# Mutations in a minibinder against a class 2 adenylate cyclase

The binder covers a mixed surface on a class 2 adenylate cyclase: an acidic patch around a short helix, several neighboring strands, and a C-terminal helix that presents leucines beside aspartates. All structures and changes in binding described here are computational predictions, not experimental observations.

Target sequence: MYEVELKVETDHEPVRERLDELGATFLGTVEQADTYYDAPHREFAETDEALRVRRESVDGESSAVMTYKGPKVDAESKTREEIETGVGDGDDAAAIFESVGFEAAATVRKERDRYRLDGYTVTLDSVAGAGSFVEVETEAEEIDAAREGAADLMRDLGLDPDEQIRTSYLGLLLDDADADARE

Starting binder, 69 residues: SKREEIEKYIEKLSRYFSPRVIEKLRKAADFLPPSVLDKYISIGEAINGSDEGDVIALQYLKKLRRLVQ

Here is the predicted structure of the unmutated complex.
């Protein structure tokens, strides 16, 4: 199972208006705290893998999941294999990992508005210092068809899939800093 | 060797950064003071709402920083 994702930088309000016009279902504002782990016997950064405990809060309702993400597998999107399962207690999951030698490498926090439309999740992200972003994503076994559907949905939202971002947010910020310095 | 580790980390960072940033990192590893790497790390640590790629890239910047001086 793959998470197929396209992401563009854009202002949220025109996209929010289009989502409303298209009849998208608002899923709520999600607060996420993601802790990423290093393994004791391989370096995930070298293998392009991730292991994460995600703690979520949606309208005061808390939940937690464990996620494995495999290496990027698509040159035309940010697609990775994803294995995800819910856990009853995210702190206990973290303690289990730590007890067997995994170490927390970073915790990142997000606040996101999520919508459901045509079998896709549309997420409106604000990234401090980097800007406003929209992601169109779904889980699929067939990457090409899911990517094409995500691109079509982006066009329906008034966005250009050819402007998608494949670099990291950090990469975007470093490019901006260097462009300013060349002045 | 130390040089081989530096090139390995820079090659990994190319997955997340543009060629222009990568070229600047190569120059910083060879000739510029570590303050350039410290600036980049500071920017990476300030990102709220980052994803797995940002976590990985920041880790490699820190590894590179420890190798340079």
């Amino acid at each position: 199972m793959y998470e197929v994702e396209l992401k563009v930088e854009t202002d949220h309000e025109p996209v929010r208006e289009r989502l409303d016009e298209l009849g998208a279902t608002f899923l709520g504002t999600v607060e996420q705290a993601d802790t990423y782990y290093d393994a004791p016997h391989r370096e995930f950064a070298e293998t392009d893998e991730a292991l994460r405990v995600r703690r979520e809060s949606v309208d005061g309702e808390s939940s937690a999941v464990m996620t494995y993400k495999g290496p990027k597998v698509d040159a035309e999107s940010k697609t990775r294999e994803e294995i995800e399962t819910g856990v009853g207690d995210g702190d206990d999951a973290a303690a289990i990992f730590e007890s067997v030698g995994f170490e927390a490498a970073a915790t990142v926090r997000k606040e996101r508005d999520r919508y459901r439309l045509d079998g896709y999740t549309v997420t409106l992200d604000s990234v401090a210092g980097a800007g406003s972003f929209v992601e169109v994503e779904t889980e699929a076994e067939e990457i090409d068809a899911a990517r094409e559907g995500a691109a079509d949905l982006m066009r329906d939202l008034g966005l250009d899939p050819d402007e998608q971002i494949r670099t990291s947010y950090l990469g975007l910020l470093l490019d901006d800093a260097d462009a300013d310095a060349r002045e | 060797s130390k040089r081989e580790e530096i090139e390995k980390y820079i090659e990994k960072l190319s997955r997340y950064f543009s060629p222009r940033v990568i070229e600047k990192l190569r120059k910083a590893a060879d000739f510029l003071p570590p303050s350039v790497l410290d600036k980049y790390i500071s920017i990476g640590e300030a990102i709220n709402g980052s994803d797995e790629g940002d976590v990985i890239a920041l880790q490699y910047l820190k590894k590179l920083r420890r190798l340079v001086q």

Each mutant carries one new mutation in the binder and is compared with the baseline, the best design up to that point.

## S50->Q

Binder S50, in a loop, only grazes target V108, K110 and Y169. The mutant ranks higher and becomes the baseline. Q50 rests against V108, and binder R15 gains a hydrogen bond to the backbone of target E46. The longer side chain probably spans a gap that serine leaves open.

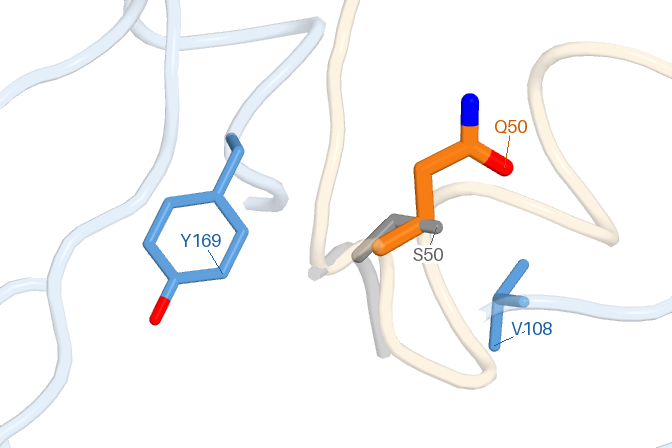
S50->Q near target V108 and Y169, with the old side chain in gray, the new one in orange and target residues in blue. These views use one predicted model apiece and draw its polar contacts as dashes; the text counts only contacts that most of the models share.

## E52->D

In binder helix 4, E52 forms salt bridges with target K69 and R80, touches Y36 and A50, and hydrogen-bonds to Y36 through its own backbone. Shortening it is computed to be unfavorable, so E52 stays. The binder shifts its pose and D52 makes no lasting contact, which suggests that aspartate cannot reach the same partners.

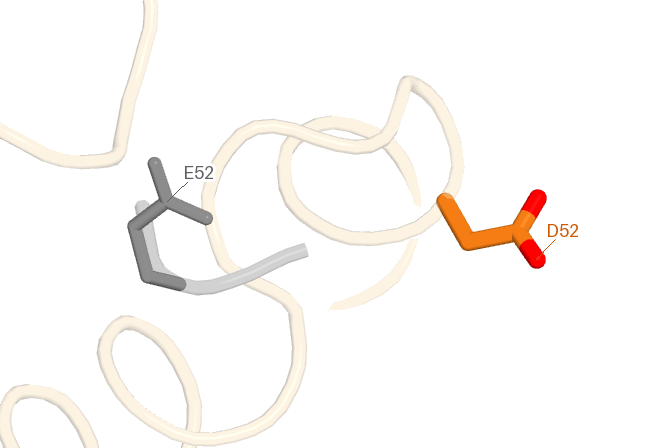
E52->D, with the old binder laid onto the new pose and no target residue close enough to draw.

## D54->A

Binder D54, also in helix 4, touches target S168 and Y169 and hydrogen-bonds to the backbone of Y169 and L170. The mutant ranks far lower and is dropped. It cannot be placed reliably on the target. The carboxylate likely caps exposed amides at the start of the target's C-terminal helix, which alanine cannot do.

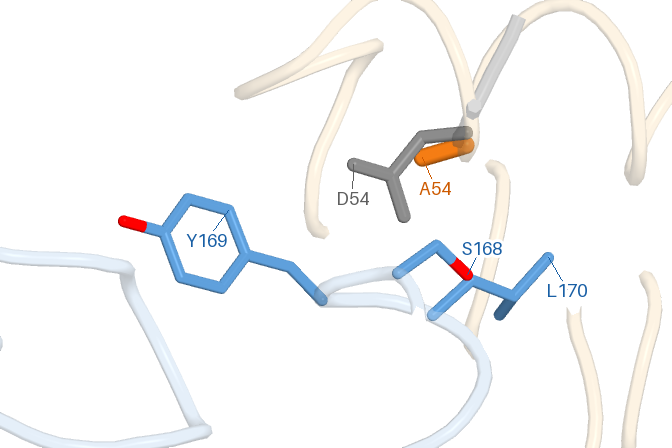
D54->A with target S168, Y169 and L170.

## K12->R

From binder helix 1, K12 makes a salt bridge with target E46 and a hydrogen bond to its backbone. Arginine ranks about the same and is not adopted. R12 lies against E46 and keeps the salt bridge without the hydrogen bond, apparently an even trade.

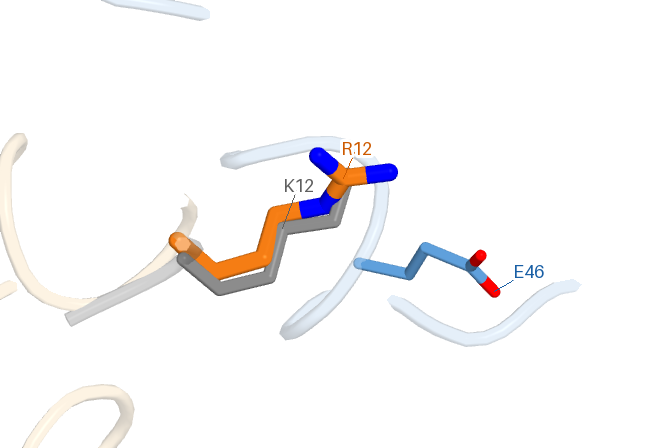
K12->R with target E46.

## K12->I

The same binder lysine, paired with target E46, now gives way to a branched hydrocarbon. This is computed to be strongly favorable, and the mutant becomes the baseline. I12 nestles against target A45 and E46, suggesting that nonpolar contact suits this spot better than charge pairing. Contacts also shift elsewhere: binder Y16, I47 and Q50 gain target S168, G129 and V127, respectively, while binder Y16 and R20 lose polar links to target D48 and D175.

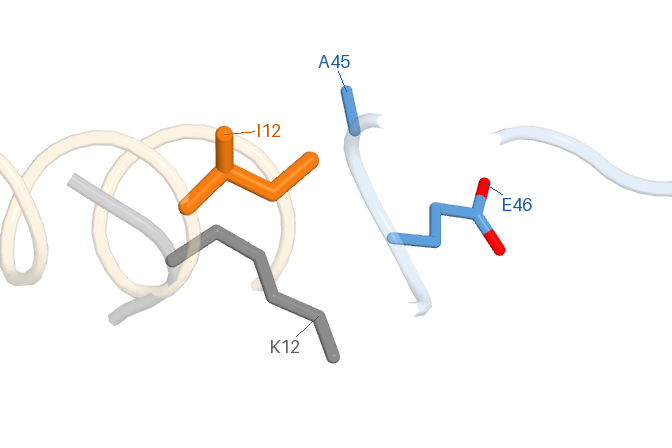
K12->I with target A45 and E46.

## E52->D in the I12 background

In this baseline, binder E52 touches only target Y36. The mutation is computed to be roughly neutral, and E52 is retained. D52 keeps that contact. With the earlier salt bridges already absent, side-chain length presumably matters less.

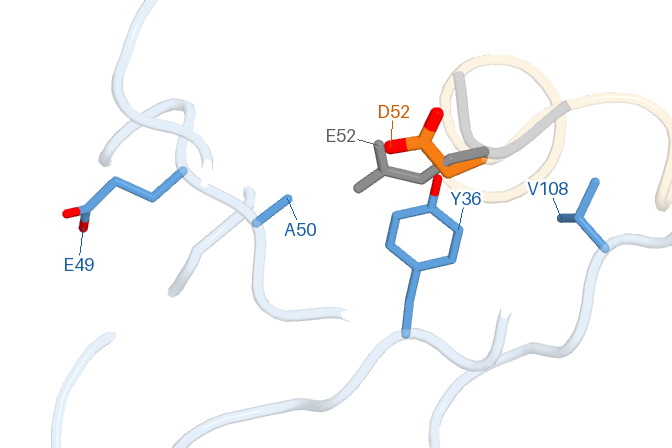
E52->D with target Y36, E49, A50 and V108.

## D51->E

Binder loop residue D51 forms a salt bridge with target K110 and leans on Y169. The ranking hardly moves, and the baseline stands. E51 pairs with target K7 instead, stays against Y169 and hydrogen-bonds to its backbone. The nearby lysines seem to accommodate either acid.

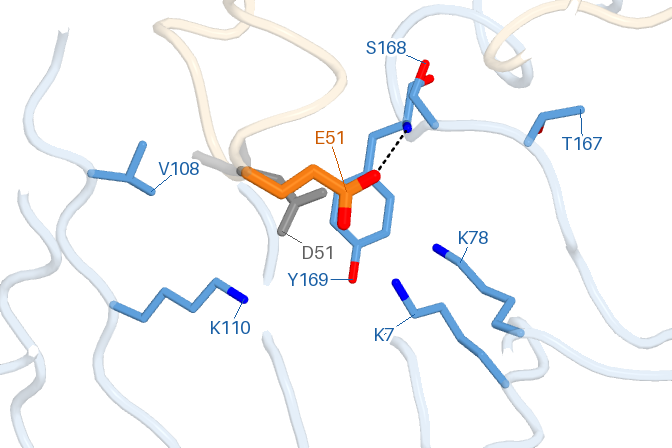
D51->E with target K7, K110, Y169 and their neighbors.

## V21->D

V21, in binder helix 2, sits against target L174 and D175. Aspartate ranks far lower and is discarded. Its charge lies close to target D175 and D178, and binder Y40 loses its hold on D178. Repulsion and the lost nonpolar contact are the likely causes.

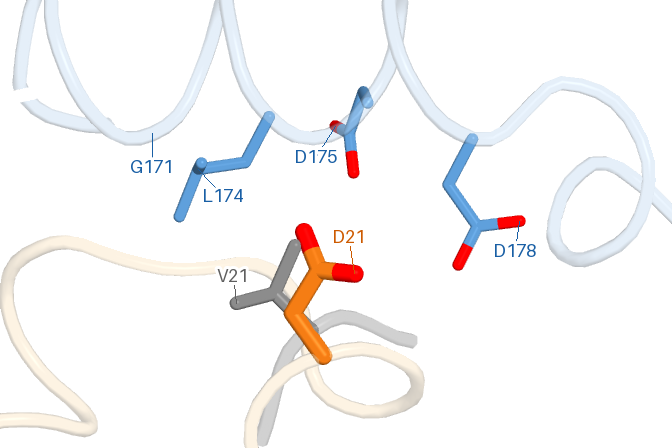
V21->D with target G171, L174, D175 and D178.

## I12->Y

Binder I12 contacts target A45 and E46. An aromatic ring here is computed to be unfavorable, so isoleucine remains. Y12 touches the same residues, but binder K8 loses its salt bridge to E46 and binder Y16 no longer rests against target S168. The bulkier ring may disturb its neighbors, a cost that new salt bridges from binder R20 and D51 do not appear to offset.

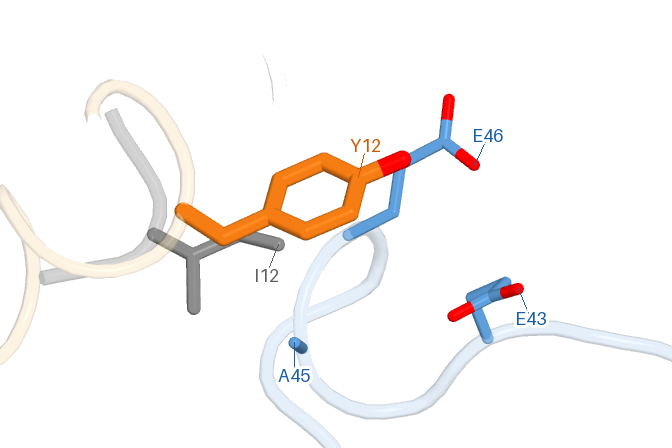
I12->Y with target E43, A45 and E46.

## F17->Y

Binder F17, in a loop, lies over target L170, G171 and L174. Adding a hydroxyl is computed to be highly unfavorable, and F17 is kept. No dependable binding arrangement emerges. A plausible reason is that this nonpolar patch offers the hydroxyl neither room nor a partner.

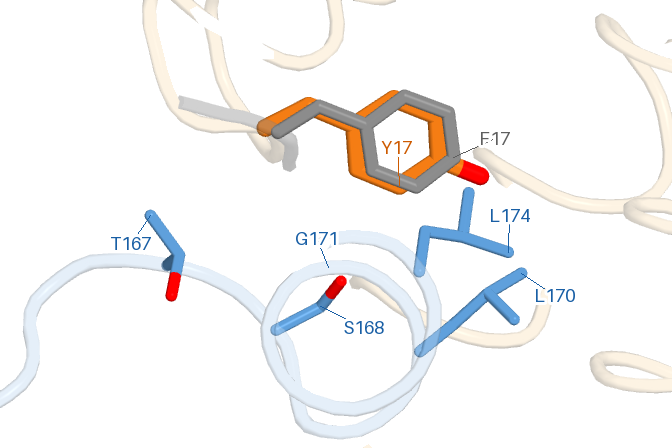
F17->Y with target T167, S168, L170, G171 and L174.

## R15->K

In binder helix 1, R15 hydrogen-bonds to the backbone of target A45 and E46, touches D48, and bonds to K72 through its own backbone. Lysine ranks lower and is set aside. K15 keeps the bonds to A45 and E46 but loses D48 and K72, although binder D51 gains salt bridges. Arginine's broad guanidinium group probably fits this acidic region better.

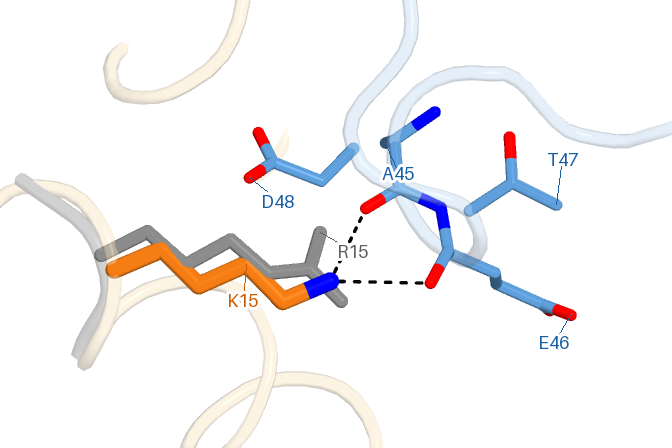
R15->K with target A45, E46, T47 and D48.

## N48->G

Binder loop residue N48 has no persistent contact with the target. The mutant ranks about level with the baseline and is not carried forward. G48 makes no lasting contact either. Binder I43 and I47 lose touch with target L170 and G129, respectively, apparently at little cost.

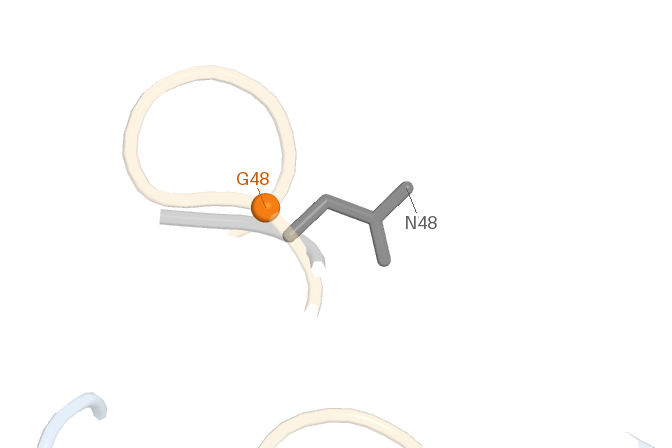
N48->G, with no target residue close enough to draw.

## Y40->N

Y40, in binder helix 3, contacts target L174 and D178 and hydrogen-bonds to the latter. The mutation is computed to be unfavorable and is dropped. N40 still touches L174 but loses D178, while binder R20 regains its links to target D175. Asparagine is likely too short to span both of the tyrosine's partners.

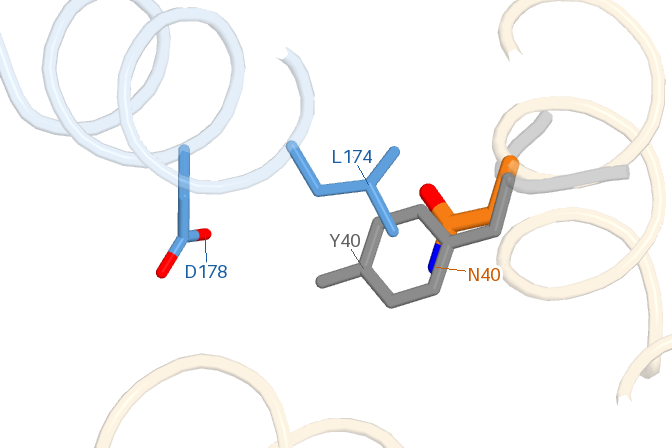
Y40->N with target L174 and D178.

## D51->W

Binder D51, which pairs with target K110 and touches Y169, is replaced by a large aromatic residue. The mutant ranks far lower, leaving the baseline unchanged. W51 meets target F133, S168 and Y169 but forms no salt bridge. Since glutamate is tolerated, the lost charge or the added bulk probably outweighs the new contacts.

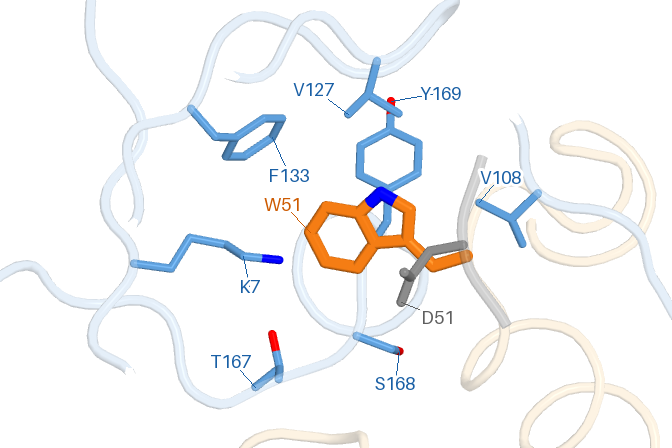
D51->W with target K7, F133, S168, Y169 and their neighbors.

## I47->F

From a binder loop, I47 contacts target G129, Y169, L170 and L173. Phenylalanine is computed to be favorable and joins the baseline. F47 keeps Y169, L170 and L173 and exchanges G129 for target V127 and A130, so the ring seems to fill this hydrophobic site more fully. Binder R20 and K39 also gain salt bridges to target D175 and D178, respectively, and binder Q50 hydrogen-bonds to the backbone of target S126.

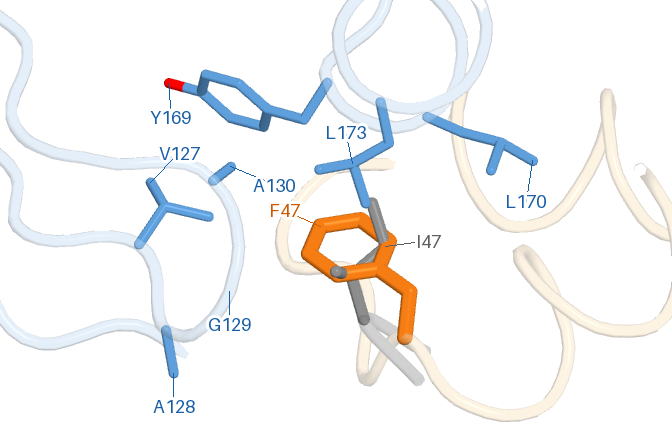
I47->F with target V127, G129, A130, Y169, L170 and L173.

## K63->M

K63, in binder helix 4, makes no consistent target contact in this baseline. Methionine ranks far lower and is rejected. The binder's placement becomes uncertain. Although K63 pairs with target E43 in the starting design, the baseline's contacts do not explain this result.

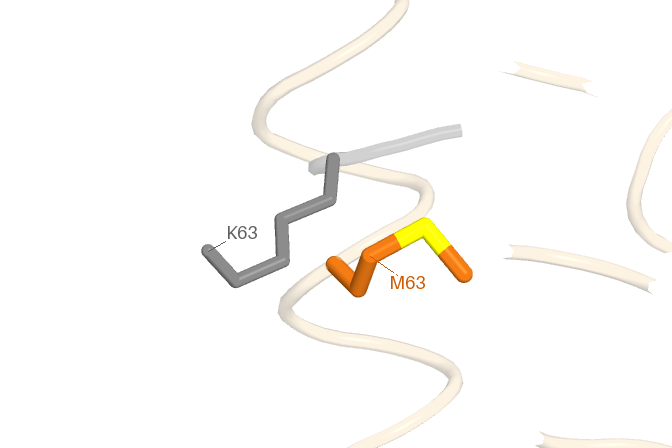
K63->M, with no target residue close enough to draw.

## D54->H

Binder D54 still touches target Y169 and hydrogen-bonds to the backbone of Y169 and L170. Histidine is computed to be strongly unfavorable, so aspartate stays. H54 touches L170 without those bonds, and binder F47 slips from target V127 and A130 to A128 and G129. Losing the helix cap may thus unsettle the adjacent hydrophobic site.

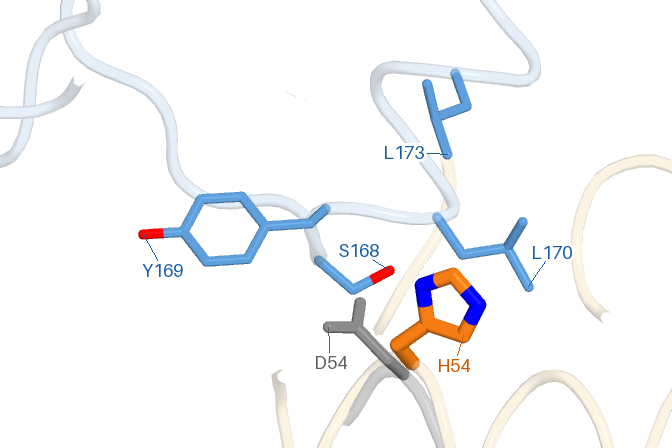
D54->H with target S168, Y169, L170 and L173.

## D54->Y

Tyrosine now replaces the binder aspartate that bonds to the backbone of target Y169 and L170. This mutant ranks far lower and is not kept. Y54 merely touches L170, binder F47 loses target A130, and binder D51 loses its salt bridges to target K7 and K110. As with alanine and histidine, the missing carboxylate is the likely cause.

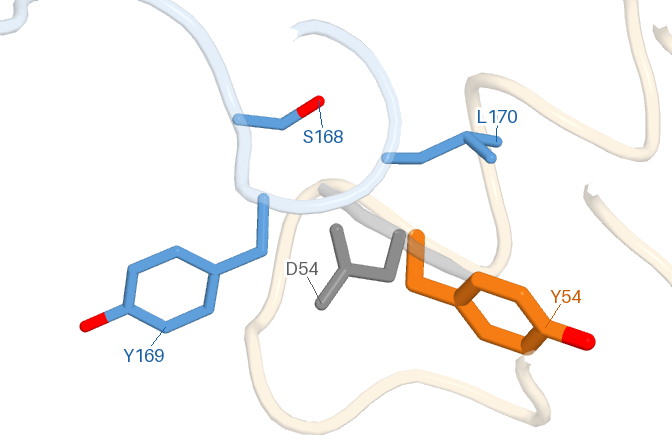
D54->Y with target S168, Y169 and L170.

## The design with S50->Q, K12->I and I47->F

The best design overall carries these three mutations and ranks far higher than the start, with a confidently predicted interface.

Final sequence: SKREEIEKYIEILSRYFSPRVIEKLRKAADFLPPSVLDKYISIGEAFNGQDEGDVIALQYLKKLRRLVQ

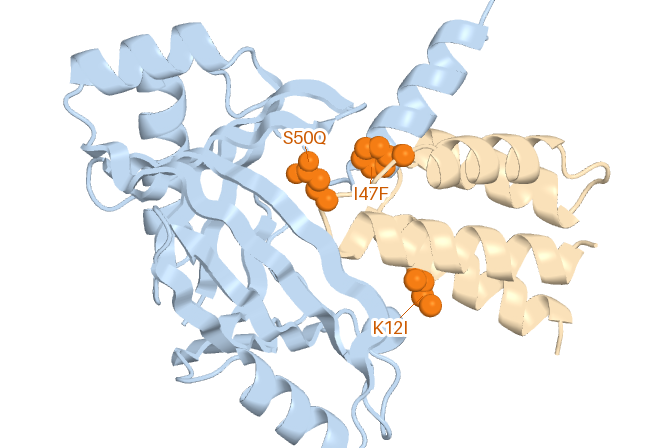
The final complex, with the target in pale blue, the binder in pale orange and the side chains that differ from the start as orange spheres.

## What this target wants from a binder

At the target's C-terminal helix, the predictions favor aspartate at binder position 54, bonded to the backbone of target Y169 and L170. Nonpolar side chains cover the adjoining surface: binder F17 and V21 around target L174, and binder F47 between target V127 and L173. Binder Y40 supplies both a ring for target L174 and a hydroxyl for D178.

At target A45 and E46, they favor isoleucine at binder position 12 over a charged or aromatic residue, and arginine over lysine at 15. Near the target's strands, they favor glutamine over serine at binder position 50 and an acid at 51, facing target K7 or K110.

The binder changes to avoid, by these predictions, are alanine or a ring at 54, a hydroxyl on F17, negative charge at 21, asparagine at 40, tryptophan at 51 and, for unclear reasons, methionine at 63. Position 48 tolerates glycine, while aspartate at 52 is tolerated only in the background where E52 has already lost its salt bridges.